The target was the type II restriction enzyme HgiCI.

Target sequence: MNYQRSFEDLEFNAIKWWPQELSATVAEASVLPILISSQDLFISILKLSGTHPEQIFDVINAAQISANLFLKHLVVLADYGGEMIKRLGKEFQEIFPRMDSTLEYYMNYTFKGEQYTYIFKKLPIKGLDNSKLAIDGKAIIEIKPLSDLYRDMIMILLYGSTTEQFNLAGLEKCEIGTILGKNEIIYTYITQKYLYVSRITNGANTNSLGQIAQTYVCDILSKYLPNDYSVTRNGKILLSDLNSQDSTKTSFDILVEFADKKVGIEVSFQVTTNSTIERKAGQARDRQNRMHAHYYWIAYVIDGAGNFERSGAVRAICRYSDCTVAYSESEIAVLAAFIQEKFNA

Starting nanobody, numbered sequentially along the chain: QVQLVESGGALVQPGGSLRLSCAASGFTFSSYWMRWYRQAPGKEREWVAAISSSGMSYNYEDSVKGRFTISRDDARNTVYLQMNSLKPEDTAVYYCAAERITFKLTVDSDTSEITYYDHWGQGTQVTVSS

This is the structural model for those sequences.
């Protein structure tokens, strides 16, 4: 059994995104799983919307996707976060011209080389923000119909980069209309952009996502391991010599024990790149040496598209790990096989 | 039965104005993009203007920009073409057209189907001469 994986082998077996089995649980803590579970539908909508500049609204209605969820997909994809939405609302009347005859605001935009004029029906409004659009937190699960406000916002997110005012209020980011109906480009573009999803989720949910990921790993391990093995979250081991004055215990995300045998497991799932994996990589050699000195083992569960952007850190972990696996159930079953092999030997 | 009936065509002097109307029946007007086309004697039919099913987007052929205005009234199932500053080159039969695209969405978009619907009126004559 190949337990000490190369970076390339680990990445090949990686799911990079949240497992589908976690969708309901993570939806309580973050908008990320609902975005991932609806991603294929979102892609299908973009693929079918390349005929006319407003065709996308007929496709949204046929897909029966809520308008706020669809808008959230666009906000994530354009990197048009809540500060940009507030700025758009505050500066709207300075950005967009107004019709002389009706006093309605409008946007001149381009679709497939042809210039169009769009008349805003609801915008501007006072206090435009994520809350009024129902795209944050638990509000994302509310079913919002495709109102004039959502139509106006979607048109801006699709075509704002093609207007003469593209350099104002971040409108240069609003370019999704240029890829409508371009099947080969859409899938690659969307999957690459979802590396940024965690920066637009509520920061308070980041710790919750880590705990949900640990629980998922624990549940799979308990399914494949004998019932008399102890599987605990946030387990601690005393790794000091009996004669040492250092009584500080060493923490692991997951600790598996049977009799006097132990495997410490570190868990990291990061859809965006951050320094957490580099800290774990920097400690990996020392932690392995300390575990081996006590005849214990150390393993890692590493996944998420952001982690694989830090290839040096992941290579270091693979080198100084007794077993490294990704997050799929079949991968965690490999970890369970490693644990059983070591505990029965 | 689907019908599009244009009206308002007339003889007018250069610089004059006309308003064309197109009354629709037999289909869901609010689901259709509405367009105006024109055909001068001995020439091919050419596109003039379009307005989206929502009424929120429109565009014009370059030679009529600033002179012609397309609008729609969904309560009356009618599309309009306001023509100002008329020129002899605008002499043509003007046609109203309705376009709708429907589709069957699947999880695999490669199996999705797109269907196009076009409806055309009989035309109305506009003549611009001194």
């Amino acid at each position: 059994m190949n337990y000490q994986r190369s970076f390339e082998d680990l990445e090949f077996n990686a799911i990079k995104w949240w497992p589908q089995e976690l969708s309901a649980t993570v939806a309580e803590a973050s908008v990320l799983p609902i975005l991932i579970s609806s991603q294929d539908l979102f892609i299908s909508i973009l693929k079918l919307s390349g005929t006319h500049p407003e065709q996308i609204f007929d496709v949204i209605n046929a897909a029966q996707i809520s308008a706020n969820l669809f808008l959230k997909h666009l906000v994530v994809l354009a990197d048009y976060g809540g500060e940009m939405i507030k700025r758009l609302g505050k500066e709207f009347q300075e950005i967009f011209p107004r019709m002389d005859s009706t006093l309605e605001y409008y946007m001149n935009y381009t679709f497939k080389g042809e210039q169009y004029t769009y008349i805003f029906k609801k915008l501007p409004i006072k206090g435009l923000d994520n809350s009024k659009l129902a795209i944050d937190g638990k509000a994302i699960i509310e079913i919002k119909p495709l109102s004039d406000l959502y139509r106006d916002m979607i048109m801006i997110l699709l075509y704002g980069s093609t207007t003469e005012q593209f350099n104002l209020a971040g409108l240069e980011k609003c370019e999704i209309g240029t890829i409508l109906g371009k099947n080969e480009i859409i899938y690659t573009y969307i999957t690459q952009k979802y590396l940024y999803v965690s920066r637009i989720t509520n920061g308070a949910n980041t710790n919750s996502l880590g705990q949900i990921a640990q629980t998922y790993v624990c549940d799979i391990l308990s399914k494949y391991l004998p019932n008399d093995y102890s599987v605990t979250r946030n387990g601690k081991i005393l790794l000091s010599d009996l004669n040492s004055q250092d009584s500080t215990k060493t923490s692991f995300d997951i600790l598996v024990e049977f009799a006097d045998k132990k495997v410490g497991i570190e868990v990291s799932f990061q859809v965006t790149t951050n320094s957490t994996i580099e800290r774990k990589a920097g400690q990996a050699r020392d932690r392995q040496n300390r575990m081996h000195a006590h005849y214990y083992w150390i393993a890692y569960v590493i996944d998420g598209a952001g982690n694989f952007e830090r290839s040096g850190a992941v290579r270091a972990i693979c080198r100084y790990s007794d077993c490294t696996v990704a997050y799929s159930e079949s991968e965690i079953a490999v970890l369970a096989a490693f644990i059983q092999e070591k505990f029965n030997a | 039965q689907v019908q599009l009936v244009e009206s308002g065509g007339a003889l007018v002097q250069p610089g004059g104005s006309l308003r064309l109307s197109c009354a629709a029946s037999g289909f869901t007007f609010s689901s259709y993009w509405m367009r105006w086309y024109r055909q001068a004697p001995g020439k091919e039919r050419e596109w003039v203007a379009a307005i989206s099913s929502s009424g929120m987007s429109y565009n014009y052929e370059d030679s009529v920009k600033g002179r012609f205005t397309i609008s729609r009234d969904d309560a009356r199932n009618t599309v309009y073409l306001q023509m100002n500053s008329l020129k002899p080159e605008d002499t043509a039969v003007y046609y109203c057209a309705a376009e709708r695209i429907t589709f069957k969405l699947t999880v695999d978009s490669d199996t999705s189907e797109i269907t196009y619907y076009d409806h055309w009126g009989q035309g109305t004559q506009v003549t611009v001469s001194s």

All structures and binding effects described here were computed rather than measured, however plausible they may seem.

The first design combined S54→Y and M56→I in the binder's CDR2 loop and was a poorer predicted binder than the start. One mutation replaced a small hydroxyl side chain with an aromatic ring, and the other replaced flexible methionine with a β-branched residue. Neither this design nor the starting nanobody could be placed reliably on the target, so no contact explained the loss. The starting sequence remained the current lead.

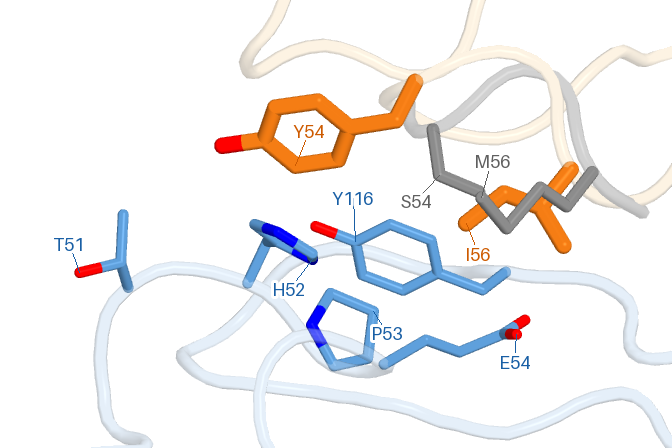
Binder mutations S54→Y and M56→I, with the old binder overlaid on the new pose, old side chains in gray, new ones in orange, and target residues T51, H52, P53, E54 and Y116 in blue. Each close-up shows one of several predicted models, with close polar atoms joined by dashes; the discussion ignores those that don't recur across predictions.

The next design paired M56→N with S57→T, also in CDR2, and scored below the current lead. Position 56 became shorter and more polar, while position 57 kept its hydroxyl and gained a methyl group. The binding geometry was again uncertain both before and after, leaving the cause open. Neither mutation was kept.

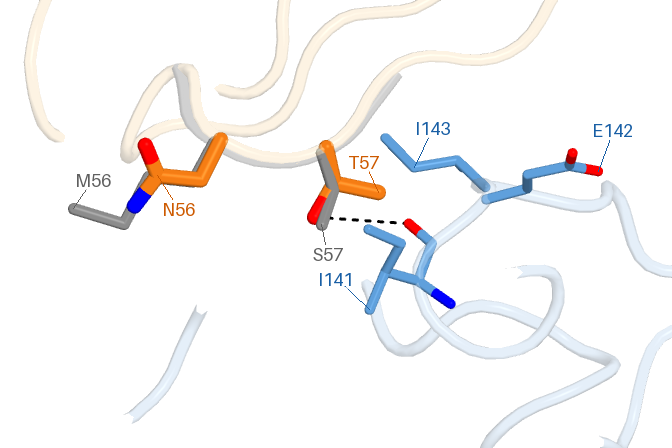
Binder mutations M56→N and S57→T with target residues I141, E142 and I143, the old binder overlaid on the new pose.

Combining M56→S in CDR2 with D110→G in CDR3 gave a large predicted gain. The nanobody now took up a defined position, in which its S56 lay against target Y118 and formed a backbone-to-backbone hydrogen bond with target I119. A small side chain may have let CDR2 approach this target strand closely. Binder G110 made no persistent contact, but removing a charge and freeing the backbone could have altered CDR3 indirectly. Because the mutations came together, neither could be credited alone. Both were carried forward in what became the current lead.

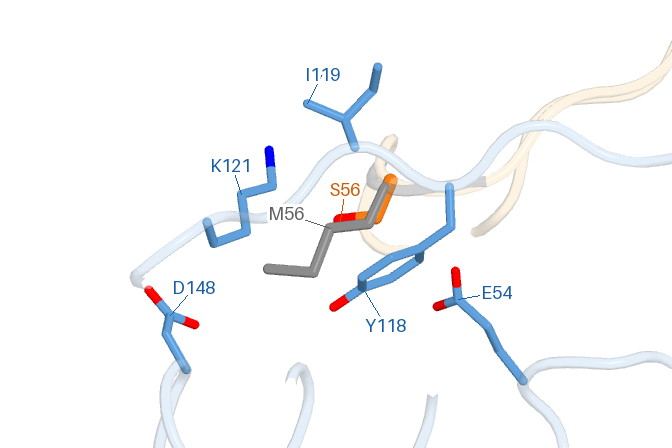
Binder mutation M56→S with target residues E54, Y118, I119, K121 and D148.

With Y58→Q in CDR2, the design scored far below the current lead. Binder Y58 had rested against target T117 and I119, and its main chain had hydrogen-bonded to that of T117. With glutamine, no dependable binding arrangement emerged. Glutamine offers the same backbone groups, so the result suggested that the aromatic ring mattered, perhaps by covering the strand and holding the two backbones in register. Tyrosine was retained.

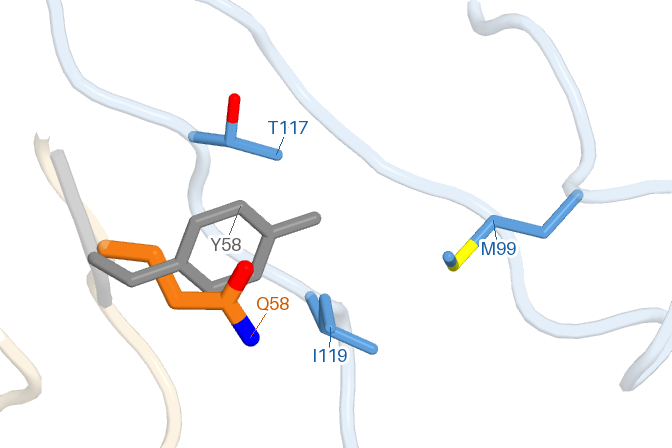
Binder mutation Y58→Q with target residues M99, T117 and I119.

In CDR3, F103→N produced a much poorer predicted binder. The phenylalanine had packed against Q55 and V59 in a helical part of the target, whereas the asparagine design had no well-defined place on the surface. A short, polar amide probably could not replace the broad nonpolar face that the ring had offered to the valine. The current lead was unchanged.

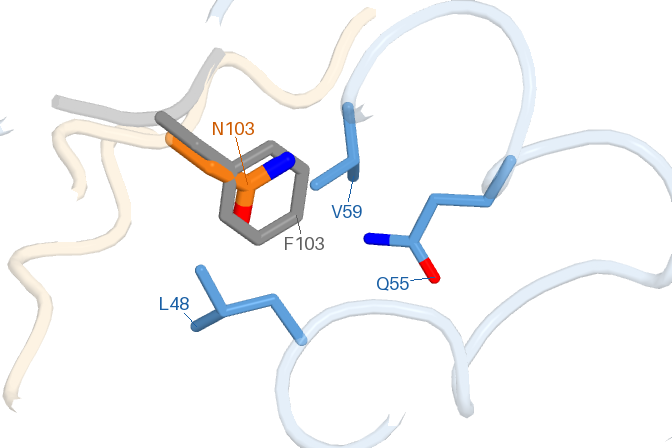
Binder mutation F103→N with target residues L48, Q55 and V59, the old binder overlaid on the new pose.

At the same position, F103→E brought a large predicted loss. The ring's contacts with target Q55 and V59 again gave way to an uncertain binding mode. Glutamate reaches farther than asparagine, but its charge is costly to bury against a nonpolar side chain. Together, the two designs implied that this site favored hydrophobic bulk, and F103 stayed.

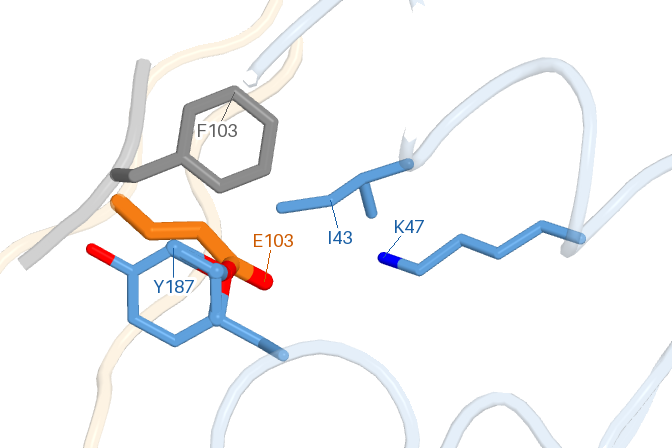
Binder mutation F103→E with target residues I43, K47 and Y187, the old binder overlaid on the new pose.

The CDR2 mutation S54→R scored slightly above the current lead. Binder S54 had hydrogen-bonded to target E54. The longer arginine instead formed a salt bridge with target D148 and lay against target R151, while binder S56 picked up a hydrogen bond to target E54. The arginine's positive charge also sat close to that of R151, and this repulsion may explain why the gain was small. The R54 design became the current lead.

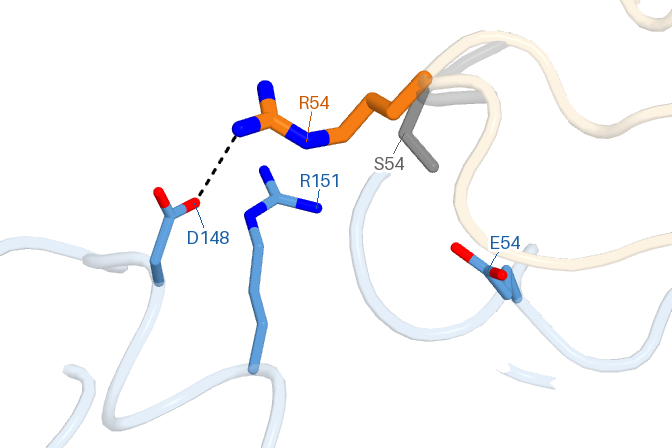
Binder mutation S54→R with target residues E54, D148 and R151.

Introducing I101→M in CDR3 made a poorer predicted binder. Methionine touched target T51, just as isoleucine had. Nearby, binder F103 gained contact with target D58 and lost it with target L48, while binder I114 came to rest against L48. These exchanges did not clearly account for the loss, although a flexible methionine may cost more to hold in place than an isoleucine. The mutation was dropped.

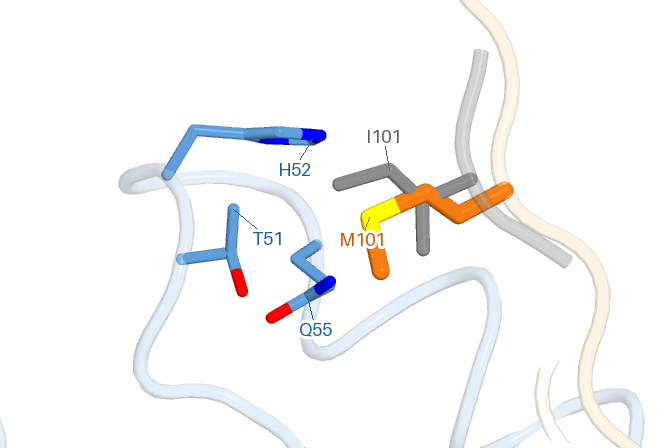
Binder mutation I101→M with target residues T51, H52 and Q55.

The I101→N design scored about level with the current lead. In place of isoleucine's packing against target T51, asparagine hydrogen-bonded to target T51 and Q55 and lay against Q55. Contacts from binder F103 to target D58 and from binder I114 to target L48 appeared here too. Polar groups must shed water to pair at an interface, so the new hydrogen bonds may only have repaid that cost and the lost nonpolar contact. The current lead kept I101.

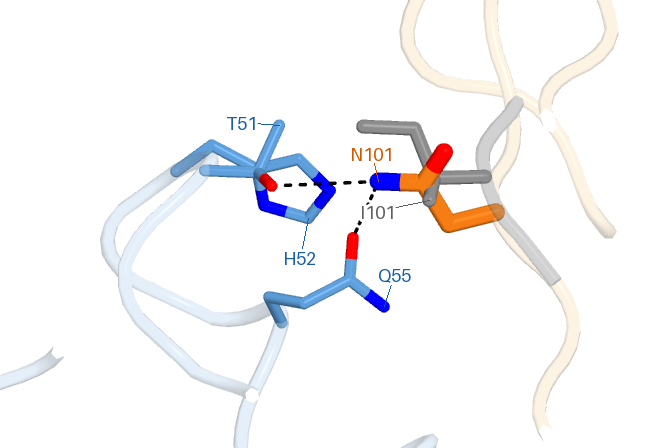
Binder mutation I101→N with target residues T51, H52 and Q55.

Near the base of CDR3, E99→G caused a large predicted loss. Binder E99 had formed a hydrogen bond with target H52, and the glycine design could not be positioned with any certainty. Glycine removed the bonding group and also allowed the backbone more freedom, so either a lost contact or a loosened loop could have been responsible. Glutamate was retained.

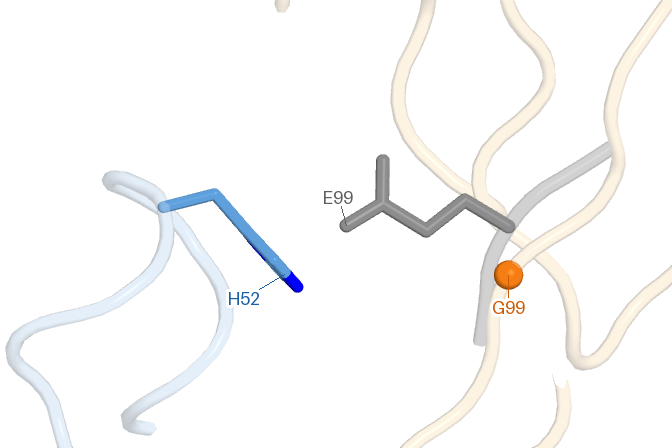
Binder mutation E99→G with target residue H52.

The design carrying I101→W was a better predicted binder than the current lead. Where isoleucine had touched target T51, tryptophan lay against both T51 and H52. Binder F103 and I114 again gained contacts with target D58 and L48, respectively, but those had also accompanied methionine and asparagine without a net gain. The likelier explanation was the broad, rigid indole ring, which reached the histidine as the other side chains at this position had not. This design became the current lead.

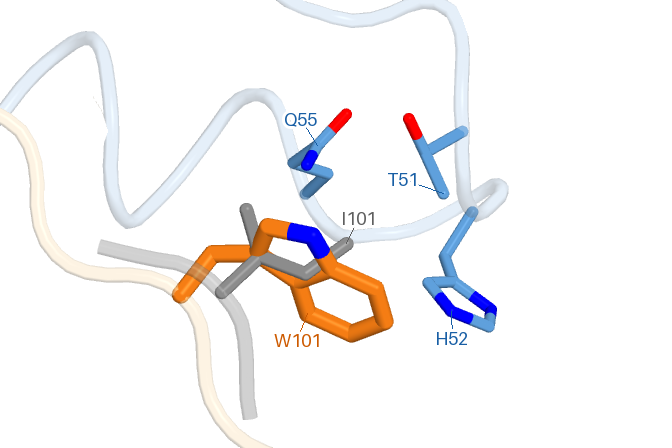
Binder mutation I101→W with target residues T51, H52 and Q55.

Back in CDR2, S57→N scored far below the current lead. Binder S57 had fitted against target E54, hydrogen-bonding to it through both backbone and side chain, and had also bonded to target Y109. The asparagine design lacked a reliable binding geometry. Although asparagine can form hydrogen bonds, its larger amide probably did not fit a network arranged around a small hydroxyl. Serine stayed.

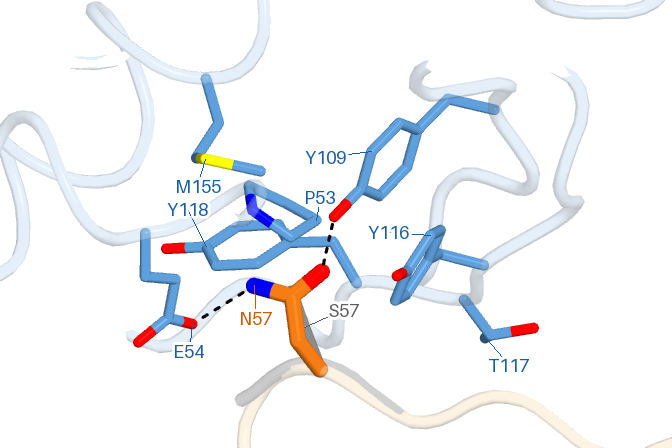
Binder mutation S57→N with target residues including P53, E54, Y109, Y116 and Y118.

Pairing S56→V in CDR2 with F103→T in CDR3 gave a much poorer predicted binder. Binder S56 had hydrogen-bonded to target E54 and the I119 backbone while touching Y118, and binder F103 had covered target Q55, D58 and V59. After the mutations, the nanobody's placement was uncertain. Valine lacked the hydroxyl and threonine lacked the aromatic surface, but their effects could not be separated. Neither was carried forward.

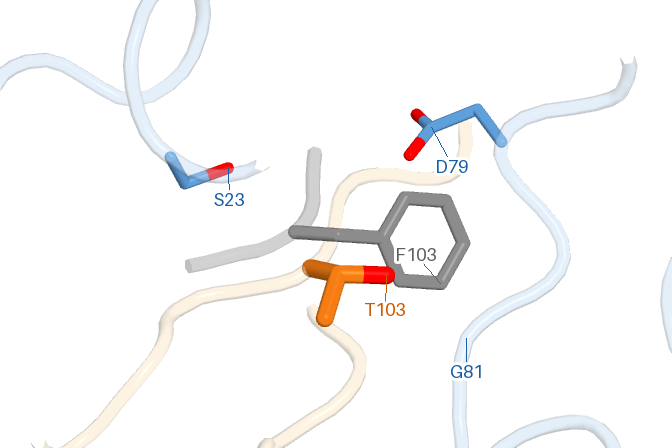
Binder mutation F103→T with target residues S23, D79 and G81, the old binder overlaid on the new pose.

The combination of R35→N in CDR1 and S56→L in CDR2 led to a large predicted loss. Binder R35 had made no lasting contact with the target, whereas S56 had engaged target E54, Y118 and I119. The mutated nanobody had no clear binding mode. Leucine may have crowded the target strand as well as removing the serine hydroxyl, but R35 could also have supported the binder's own loops, so the cause remained unresolved. Both mutations were discarded.

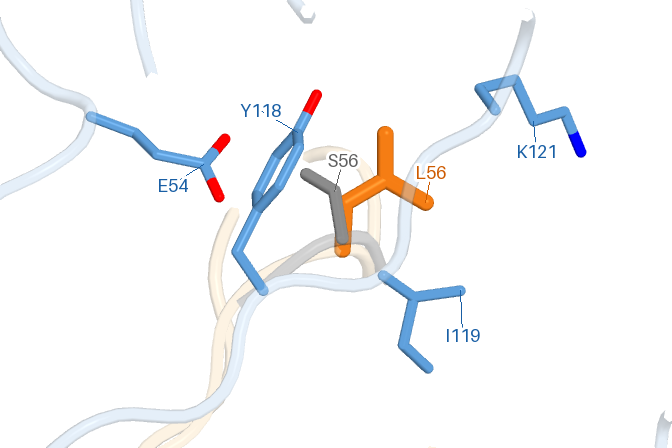
Binder mutation S56→L with target residues E54, Y118, I119 and K121.

The best design overall was therefore the one carrying S54→R, M56→S, I101→W and D110→G. It was a far better predicted binder than the start, and its interface was modelled with moderate confidence.

Final nanobody: QVQLVESGGALVQPGGSLRLSCAASGFTFSSYWMRWYRQAPGKEREWVAAISSRGSSYNYEDSVKGRFTISRDDARNTVYLQMNSLKPEDTAVYYCAAERWTFKLTVDSGTSEITYYDHWGQGTQVTVSS

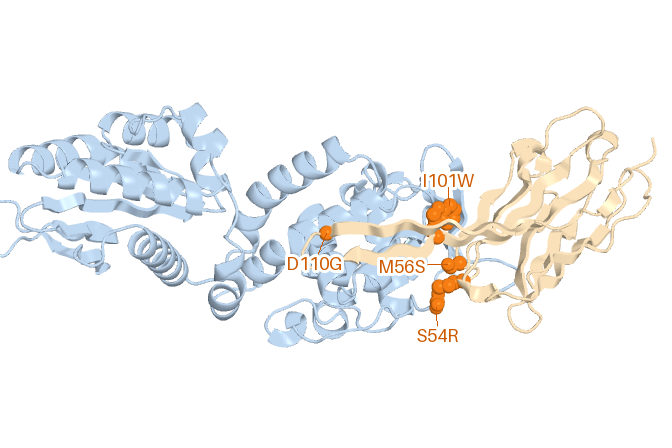
The whole final complex, with the target in pale blue, the binder in pale orange and the side chains that differ from the start as orange spheres.

Taken together, the predictions favored a binder whose CDR2 lay closely along target strand residues Y116 to I119. This meant small hydroxyl side chains at binder positions 56 and 57 to bond with target E54, and an aromatic ring at 58 over target T117 and I119. Arginine at binder position 54, paired with target D148, added a slight advantage. In CDR3, the predictions favored tryptophan at 101 against target T51 and H52, and phenylalanine at 103 against target Q55, D58 and V59. They also favored glutamate over glycine at 99, although its bond to H52 was not among the final design's contacts. Binder W33, N59, L105, S112 and I114 completed the modelled interface but were never varied, and G110 was never tested alone.

The changes to avoid, on these predictions, were polar or charged replacements for the binder's rings at 58 and 103, glycine at 99, methionine at 101 and asparagine at 57. Side chains larger than serine at 56 also looked unfavorable, although every comparison there involved a second mutation.